The target is a putative Activator of Hsp90 ATPase 1 family protein from Rhizobium.

Target sequence: MNSDQLHTLVPSEIRMVRVFAATPEVIFKAWTDPEIMVEWMGPKGFRCVPDKLELRVGGAHRACLISPDGENHWVAGRYLEIDPPSRLRFTHHWEQSDGGISPETIVTVDLVALGGSTEMTFHQGPFSSEASRDGHTGGWQQTFERLALLLERQIEKDR

Starting minibinder: MRRIRGRVDGREIEVDERPEPDEDDPDREARMYTVYLADGTIRDPVLGRRADEVPDDVRDALDAVRAAVEAGSPEVEARARALADAVAAARR

Predicted complex (target, then binder):
């Protein structure tokens, strides 16, 4: 590996802004309650099986995202900041079959009240490659679609 | 799926409109509006409406994005943001 290759490995990141029809408290709970997390966490067709959710700074989080083909994808990390209802930060990596882990990133979720709704700013990085960033972008887009649809059902039930 | 692409200062923006079936109610449909902004920010507002139930404000906002792209207007990003805002407002 030469210096030109090292110099061109520029970190990249994901930033998404989404407005959800729920309060920051509801959305924060969706991120931190494993009984709610199973309803929305993961791309379409994936099933989420939480393993650990130790909601304190330094606590572990770990879940299995099971693909439609039945492959297990274990995601894990530690909480860095827990400021309900407005902010959650945690590390994020995938466990690999050889016992190693993928390069670690940091997820930051910021929730700002917008009338009866919430503006969620999602940030994740740094990624070691654009391909990894883009793959995670697609996964999170589908995941947040599921969250939006879950919250839409909640509104209908409360009427 | 409908996709509209424009450019602002050499950077590409994109608006996608597509249906999403409601997993809990097969007779319901949501409409997803994915907006890629020039700074790389992505906004994904959702409207729990069938195509024939989309409010005029949302339809007008989408048409305004399309018109701005066709005209090469520098306001295309502002129109895309207004679309995302109109969708969010229509959920109430």
């Amino acid at each position: 590996m030469n210096s030109d290759q090292l110099h061109t490995l520029v970190p990249s990141e994901i930033r998404m802004v989404r407005v959800f029809a729920a309060t920051p408290e509801v959305i924060f709970k969706a991120w931190t309650d494993p009984e709610i997390m199973v309803e929305w966490m993961g791309p379409k067709g994936f099933r989420c099986v939480p393993d650990k959710l130790e909601l304190r700074v330094g606590g572990a989080h770990r879940a299995c995202l099971i693909s439609p083909d039945g492959e297990n994808h274990w995601v894990a990390g530690r909480y860095l900041e827990i400021d309900p209802p407005s902010r959650l930060r945690f590390t994020h990596h995938w466990e690999q079959s050889d016992g190693g882990i993928s390069p670690e990133t940091i997820v930051t979720v910021d929730l700002v009240a917008l009338g009866g709704s919430t503006e969620m700013t999602f940030h994740q990085g740094p990624f070691s490659s654009e391909a990894s960033r883009d793959g995670h972008t697609g996964g999170w887009q589908q995941t947040f679609e599921r969250l939006a649809l879950l919250l839409e059902r909640q509104i209908e039930k409360d009427r | 799926m409908r996709r509209i692409r424009g450019r602002v200062d050499g950077r590409e923006i994109e608006v996608d409109e597509r249906p999403e079936p409601d997993e809990d109610d097969p007779d319901r449909e949501a409409r997803m509006y994915t907006v890629y902004l020039a700074d790389g920010t992505i906004r994904d507002p959702v409207l729990g409406r069938r195509a024939d139930e989309v409010p005029d404000d949302v339809r007008d906002a989408l048409d305004a994005v399309r018109a701005a792209v066709e005209a090469g207007s520098p306001e295309v990003e502002a129109r895309a943001r207004a679309l995302a805002d109109a969708v969010a407002a229509a959920r109430r």

Every structure and binding outcome here is computed, and none has been measured.

The starting design is the first baseline. Its loop residue Asp24 forms a salt bridge with target Arg153, while on strand 4, Asp44 pairs with target Arg18 and Gly48 grazes target Glu152. Is binding preserved, improved or reduced following Asp24→Glu, Asp44→Ala and Gly48→Arg?

Result: Predicted binding is reduced, and the mutant cannot be placed reliably on the target. Losing the Asp44 charge may contribute, but the three substitutions cannot be judged separately.

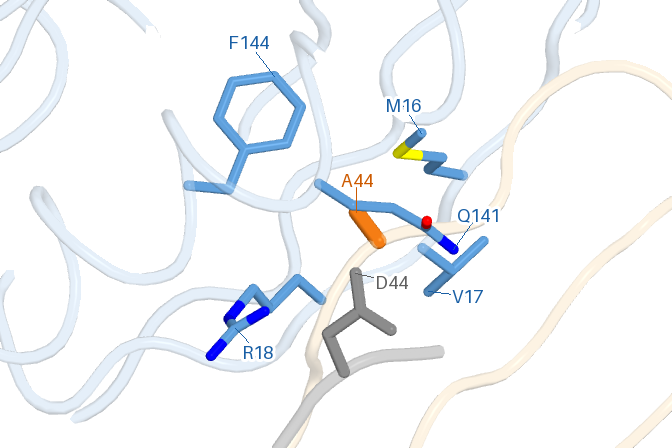
Asp44→Ala overlaid on the baseline pose near target Val17 and Arg18, with the old side chain gray, the new one orange and target residues blue. Dashes in these pictures mark polar contacts in a single prediction; the text follows the consensus of the predictions, so the two can differ.

On binder strand 4, Pro45 and Arg49 make no lasting contact, and Gly48 only brushes target Glu152. How does binding shift, if at all, with Pro45→Val, Gly48→Arg and Arg49→Ile?

Result: It shifts upward in the prediction, making this mutant the baseline. The binder repositions and Arg48 forms a salt bridge with target Glu152. Val45 and Ile49 find no stable partner but may suit a strand better, so the credit cannot be assigned.

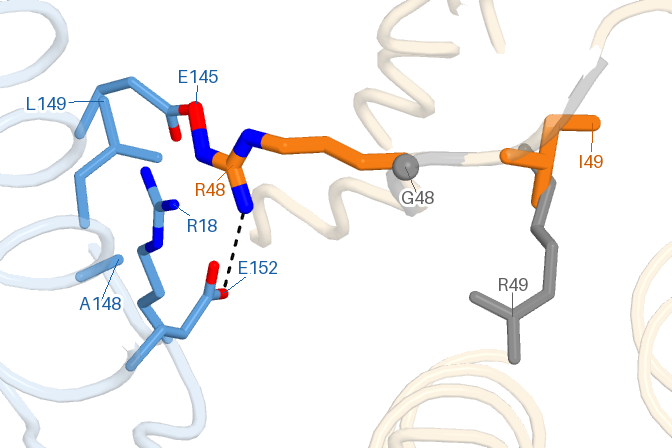
Gly48→Arg and Arg49→Ile near target Glu145, Leu149 and Glu152, with the old binder overlaid on the new pose.

Ala84, in binder helix 2, has no regular contact with the target. Does Ala84→Gly help or harm binding?

Result: It is predicted to help greatly and is kept. Gly84 just reaches target Val19, and in a shifted pose binder Val46 packs against target Glu145 while binder Arg92 hydrogen-bonds to target Ser117. Removing the methyl group may give the binder room to settle.

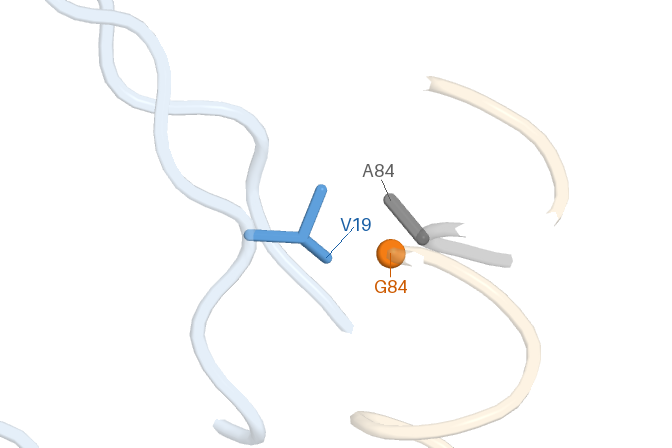
Ala84→Gly beside target Val19.

Binder Asp44 now packs against and hydrogen-bonds to target Gln141, and its backbone pairs with target Val17. How does Asp44→Ala alone bind compared with the baseline?

Result: It is expected to bind far more weakly, with no dependable pose. Alanine has no side-chain group to bond with Gln141, an interaction this particular arrangement may rely on.

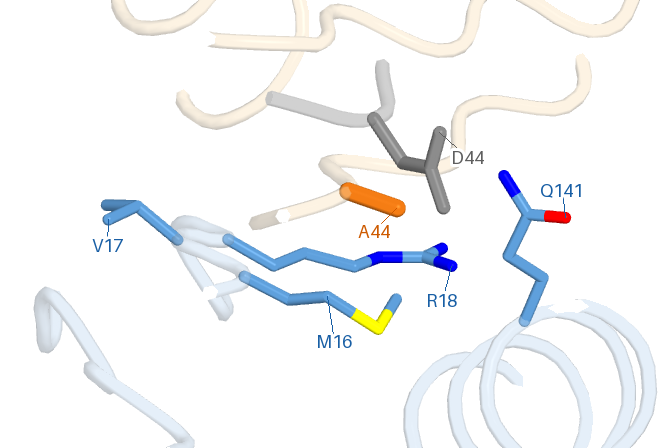
Asp44→Ala overlaid on the baseline pose near target Val17, Arg18 and Gln141.

Arg91, in binder helix 2, forms salt bridges with target Glu145 and Glu152, though it lies near the like charge of target Arg18. What is the verdict on Arg91→Glu?

Result: Very unfavourable, with much weaker predicted binding. Glu91 holds no steady contact. The charge reversal removes both salt bridges, and the two target glutamates probably repel the new carboxylate.

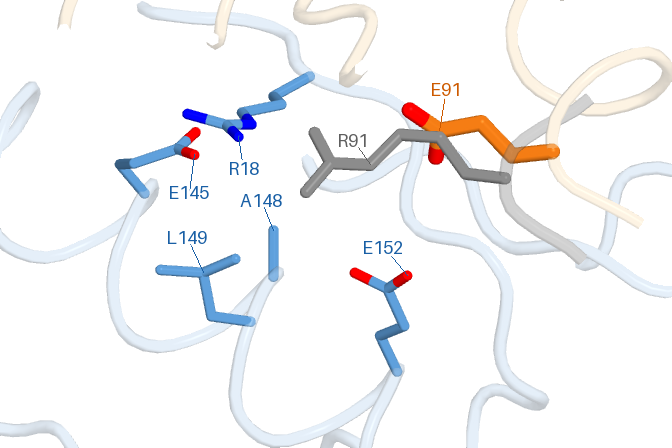
Arg91→Glu near target Arg18, Glu145 and Glu152.

Along binder strand 4, Thr41 hydrogen-bonds to target Arg15, Val46 packs against target Glu145, and Arg48 pairs with that glutamate while resting on target Leu149. Is binding preserved, improved or reduced following Thr41→Ser, Val46→Tyr and Arg48→Ser?

Result: Predicted binding is sharply reduced, and no trustworthy pose emerges. The serines give up packing surface and a positive charge, and tyrosine may be too bulky for valine's place. Any of these could be responsible.

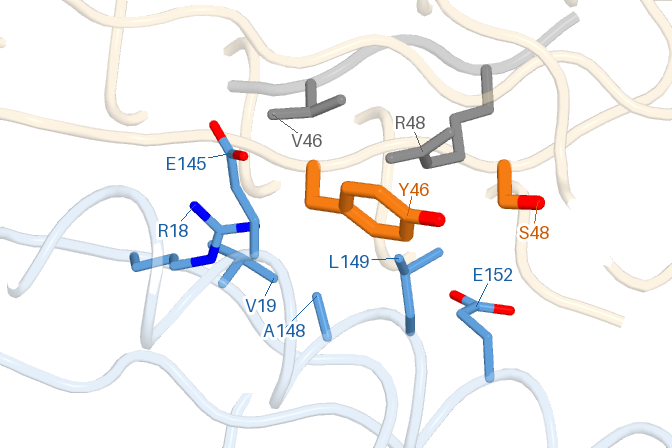
Val46→Tyr and Arg48→Ser near target Glu145, Ala148 and Leu149.

Ala30, on binder strand 3, makes no consistent contact. How does binding shift, if at all, with Ala30→Ile?

Result: The modelled binding shifts upward, giving a new baseline. Ile30 reaches target Leu149, a hydrophobic pairing that plausibly explains the gain. As the pose adjusts, binder Met32 also meets Leu149, binder Arg18 pairs with target Glu145, and binder Tyr36 hydrogen-bonds to target Gln141. Binder Asp44 loses its bond to Gln141, and binder Val46 and Arg48 leave Glu145.

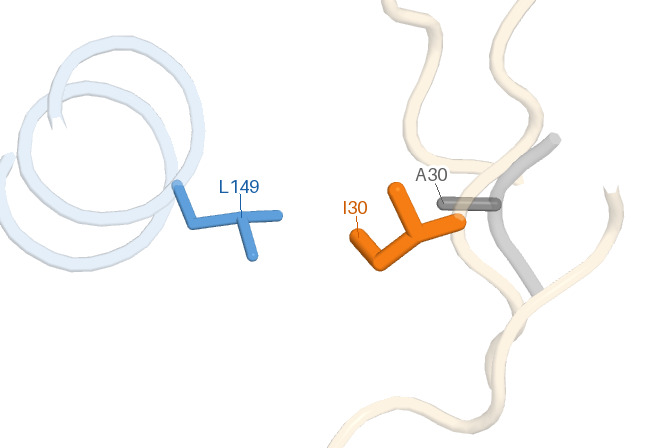
Ala30→Ile beside target Leu149, with the old binder overlaid on the new pose.

Asp85, in binder helix 2, lightly touches target Leu114. Does Asp85→His help or harm binding?

Result: Neither, really. Predicted binding is about the same, so Asp85 stays. The histidine ring does pack against Leu114, but the added contact brings no evident benefit.

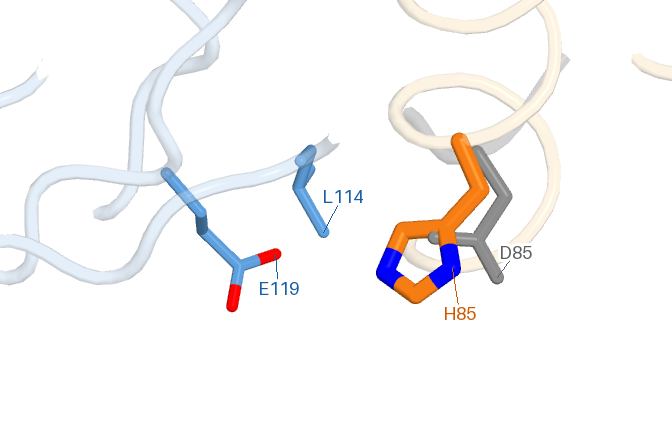
Asp85→His near target Leu114 and Glu119.

On binder strand 4, Arg43 lies across target Val17 and forms a salt bridge with target Glu119. Arg48 now packs against target Glu152 and pairs with target Glu156. How does the mutant with Arg43→His and Arg48→Gly bind compared with the baseline?

Result: It is computed to bind far more weakly, and its placement is uncertain. Two long cationic side chains facing glutamates vanish together, so either loss, or both, could explain the drop.

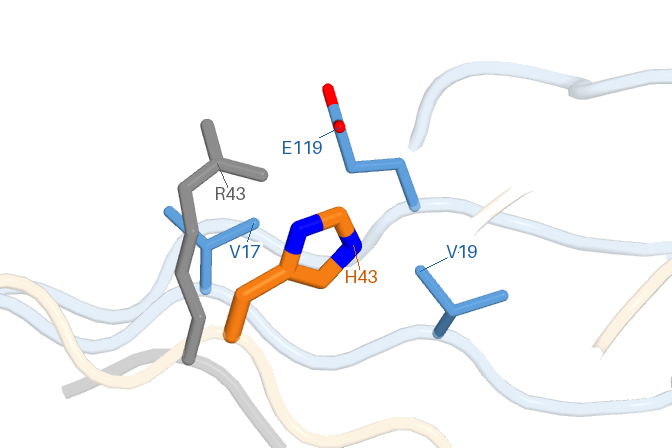
Arg43→His near target Val17, Val19 and Glu119.

Glu20, on binder strand 2, has no stable target partner in the baseline. What is the verdict on Glu20→Tyr?

Result: Strongly unfavourable, with much weaker binding predicted. Tyr20 merely grazes target Glu145, and the contacts do not explain so large a loss.

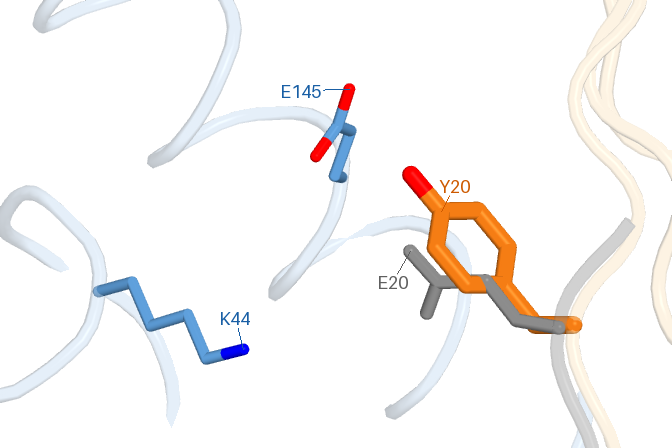
Glu20→Tyr near target Lys44 and Glu145.

Binder Arg43 still packs against target Val17 and pairs with target Glu119. Is binding preserved, improved or reduced following Arg43→Glu?

Result: It is greatly reduced in the prediction, which yields no reliable pose. Glutamate would set one negative charge against another at Glu119. Together with the histidine mutant, this suggests the position needs arginine's charge and reach.

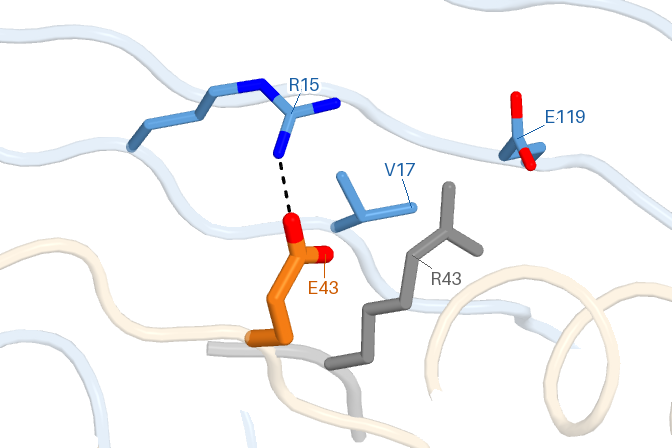
Arg43→Glu near target Arg15, Val17 and Glu119.

Met32, on binder strand 3, packs against target Glu145 and Leu149. How does binding shift, if at all, with Met32→Tyr?

Result: Predicted binding shifts upward, and Tyr32 joins the baseline. It packs against Glu145 alone, where a broad, rigid ring may cover the glutamate's carbon chain better than methionine does. Binder Asp24 gains packing against target Arg153, while binder Arg48 approaches that like charge and stops packing on target Glu156.

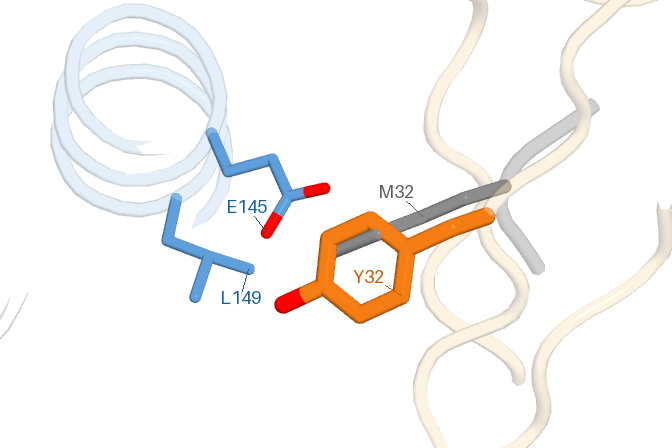
Met32→Tyr near target Glu145 and Leu149.

The binder's terminal Met1 has no lasting contact, Tyr36 on strand 3 now just touches target Gln141, and Arg48 pairs with target Glu156 close to target Arg153. Do Met1→Gln, Tyr36→Arg and Arg48→Gly help or harm binding?

Result: They are predicted to harm it badly. Gln1 and Arg36 hold no contact, and Gly48 only skims target Glu152. The lost salt bridge is a plausible cause, though the removal of Tyr36 may matter too.

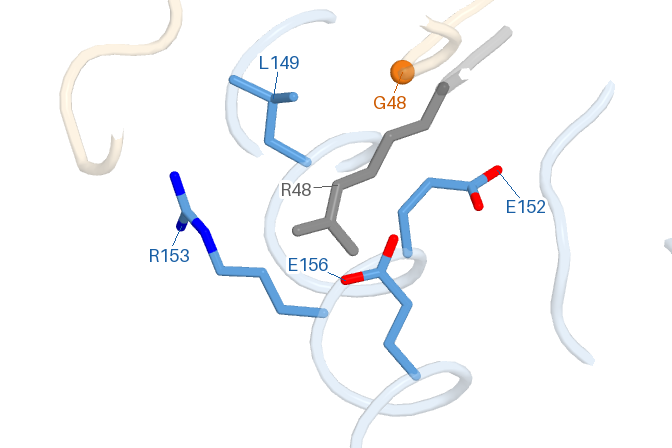
Arg48→Gly near target Glu152, Arg153 and Glu156.

The binder's own Arg18, on strand 2, forms a salt bridge with target Glu145. How does Arg18→Gln bind compared with the baseline?

Result: It is expected to bind more weakly. Shorter and uncharged, Gln18 keeps no regular contact, which suggests that the salt bridge contributes.

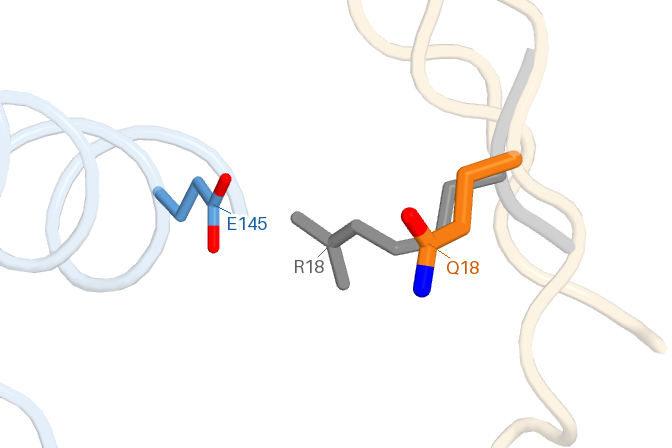
Binder Arg18→Gln beside target Glu145.

Binder Tyr32 rests against target Glu145. What is the verdict on Tyr32→Gln?

Result: Unfavourable, with weaker modelled binding. Gln32 makes only glancing contact with target Arg18 and Glu145, and binder Glu20 comes near the like charge of Glu145. Tyrosine outperforms both methionine and glutamine here, probably through the packing surface of its ring.

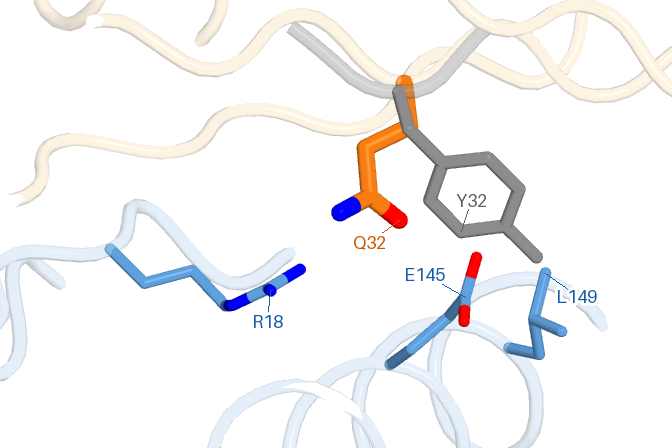
Tyr32→Gln near target Arg18, Glu145 and Leu149.

Arg28, on binder strand 3, forms a salt bridge with target Glu156. Binder Asp44 packs against and pairs with target Arg18, while its backbone bonds to target Val17. Is binding preserved, improved or reduced following Arg28→Tyr and Asp44→Ala?

Result: Predicted binding is improved, and both substitutions are kept. Tyr28 packs against Glu156 and hydrogen-bonds to it. Ala44 gives up the salt bridge but retains the backbone bond and the packing. Binder Arg48 also gains packing on target Arg153, and binder Arg91 a hydrogen bond to target Ser117.

Neither substitution can be credited alone. Asp44→Ala was very costly when the aspartate bonded to target Gln141, and may be tolerated now because that bond is already gone or because Tyr28 compensates.

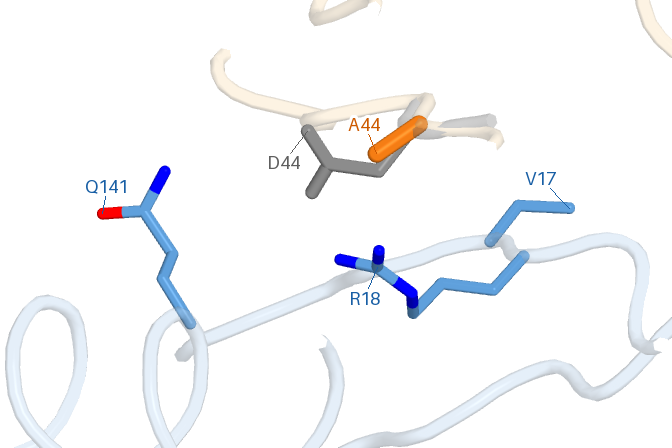
Asp44→Ala near target Val17, Arg18 and Gln141.

This last mutant is the best design overall, with a confidently modelled interface and far better predicted binding than the start. It carries Arg28→Tyr, Ala30→Ile, Met32→Tyr, Asp44→Ala, Pro45→Val, Gly48→Arg, Arg49→Ile and Ala84→Gly.

Final sequence: MRRIRGRVDGREIEVDERPEPDEDDPDYEIRYYTVYLADGTIRAVVLRIRADEVPDDVRDALDAVRAAVEAGSPEVEARARALGDAVAAARR

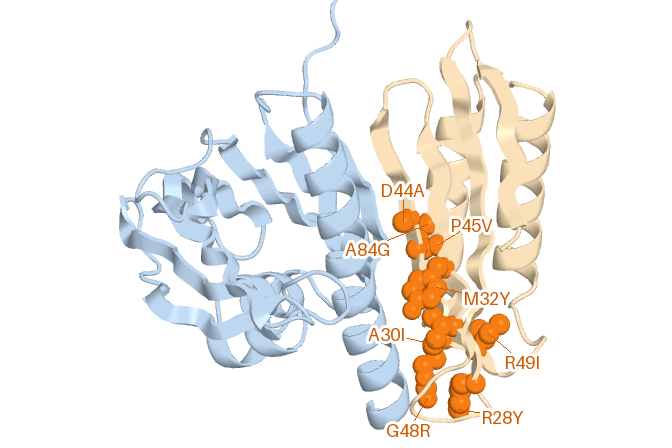
The final complex, with the target pale blue, the binder pale orange and side chains that differ from the start as orange spheres.

The predictions favor a binder that pairs with the target's exposed strand and covers the neighboring helical face. Binder Ile42 and Ala44 make backbone hydrogen bonds along the stretch from target Arg15 to Val17. Arginines answer the target's acidic residues: binder position 43 meets Glu119, 18 meets Glu145, and 91 meets Glu152. Binder Arg48 also appears useful, although it is never changed alone.

Against the target's helical face, the predictions favor a hydrophobic isoleucine at binder position 30 for Leu149 and a tyrosine at 32 for Glu145, with a tyrosine at 28 fitting against Glu156. Glycine is preferred to alanine at binder position 84, near target Val19.

The changes they disfavor in the binder are acidic residues at 43 or 91, glutamine at 18 or 32, and tyrosine at 20. Position 44 depends on context, so alanine there needs checking in each new pose.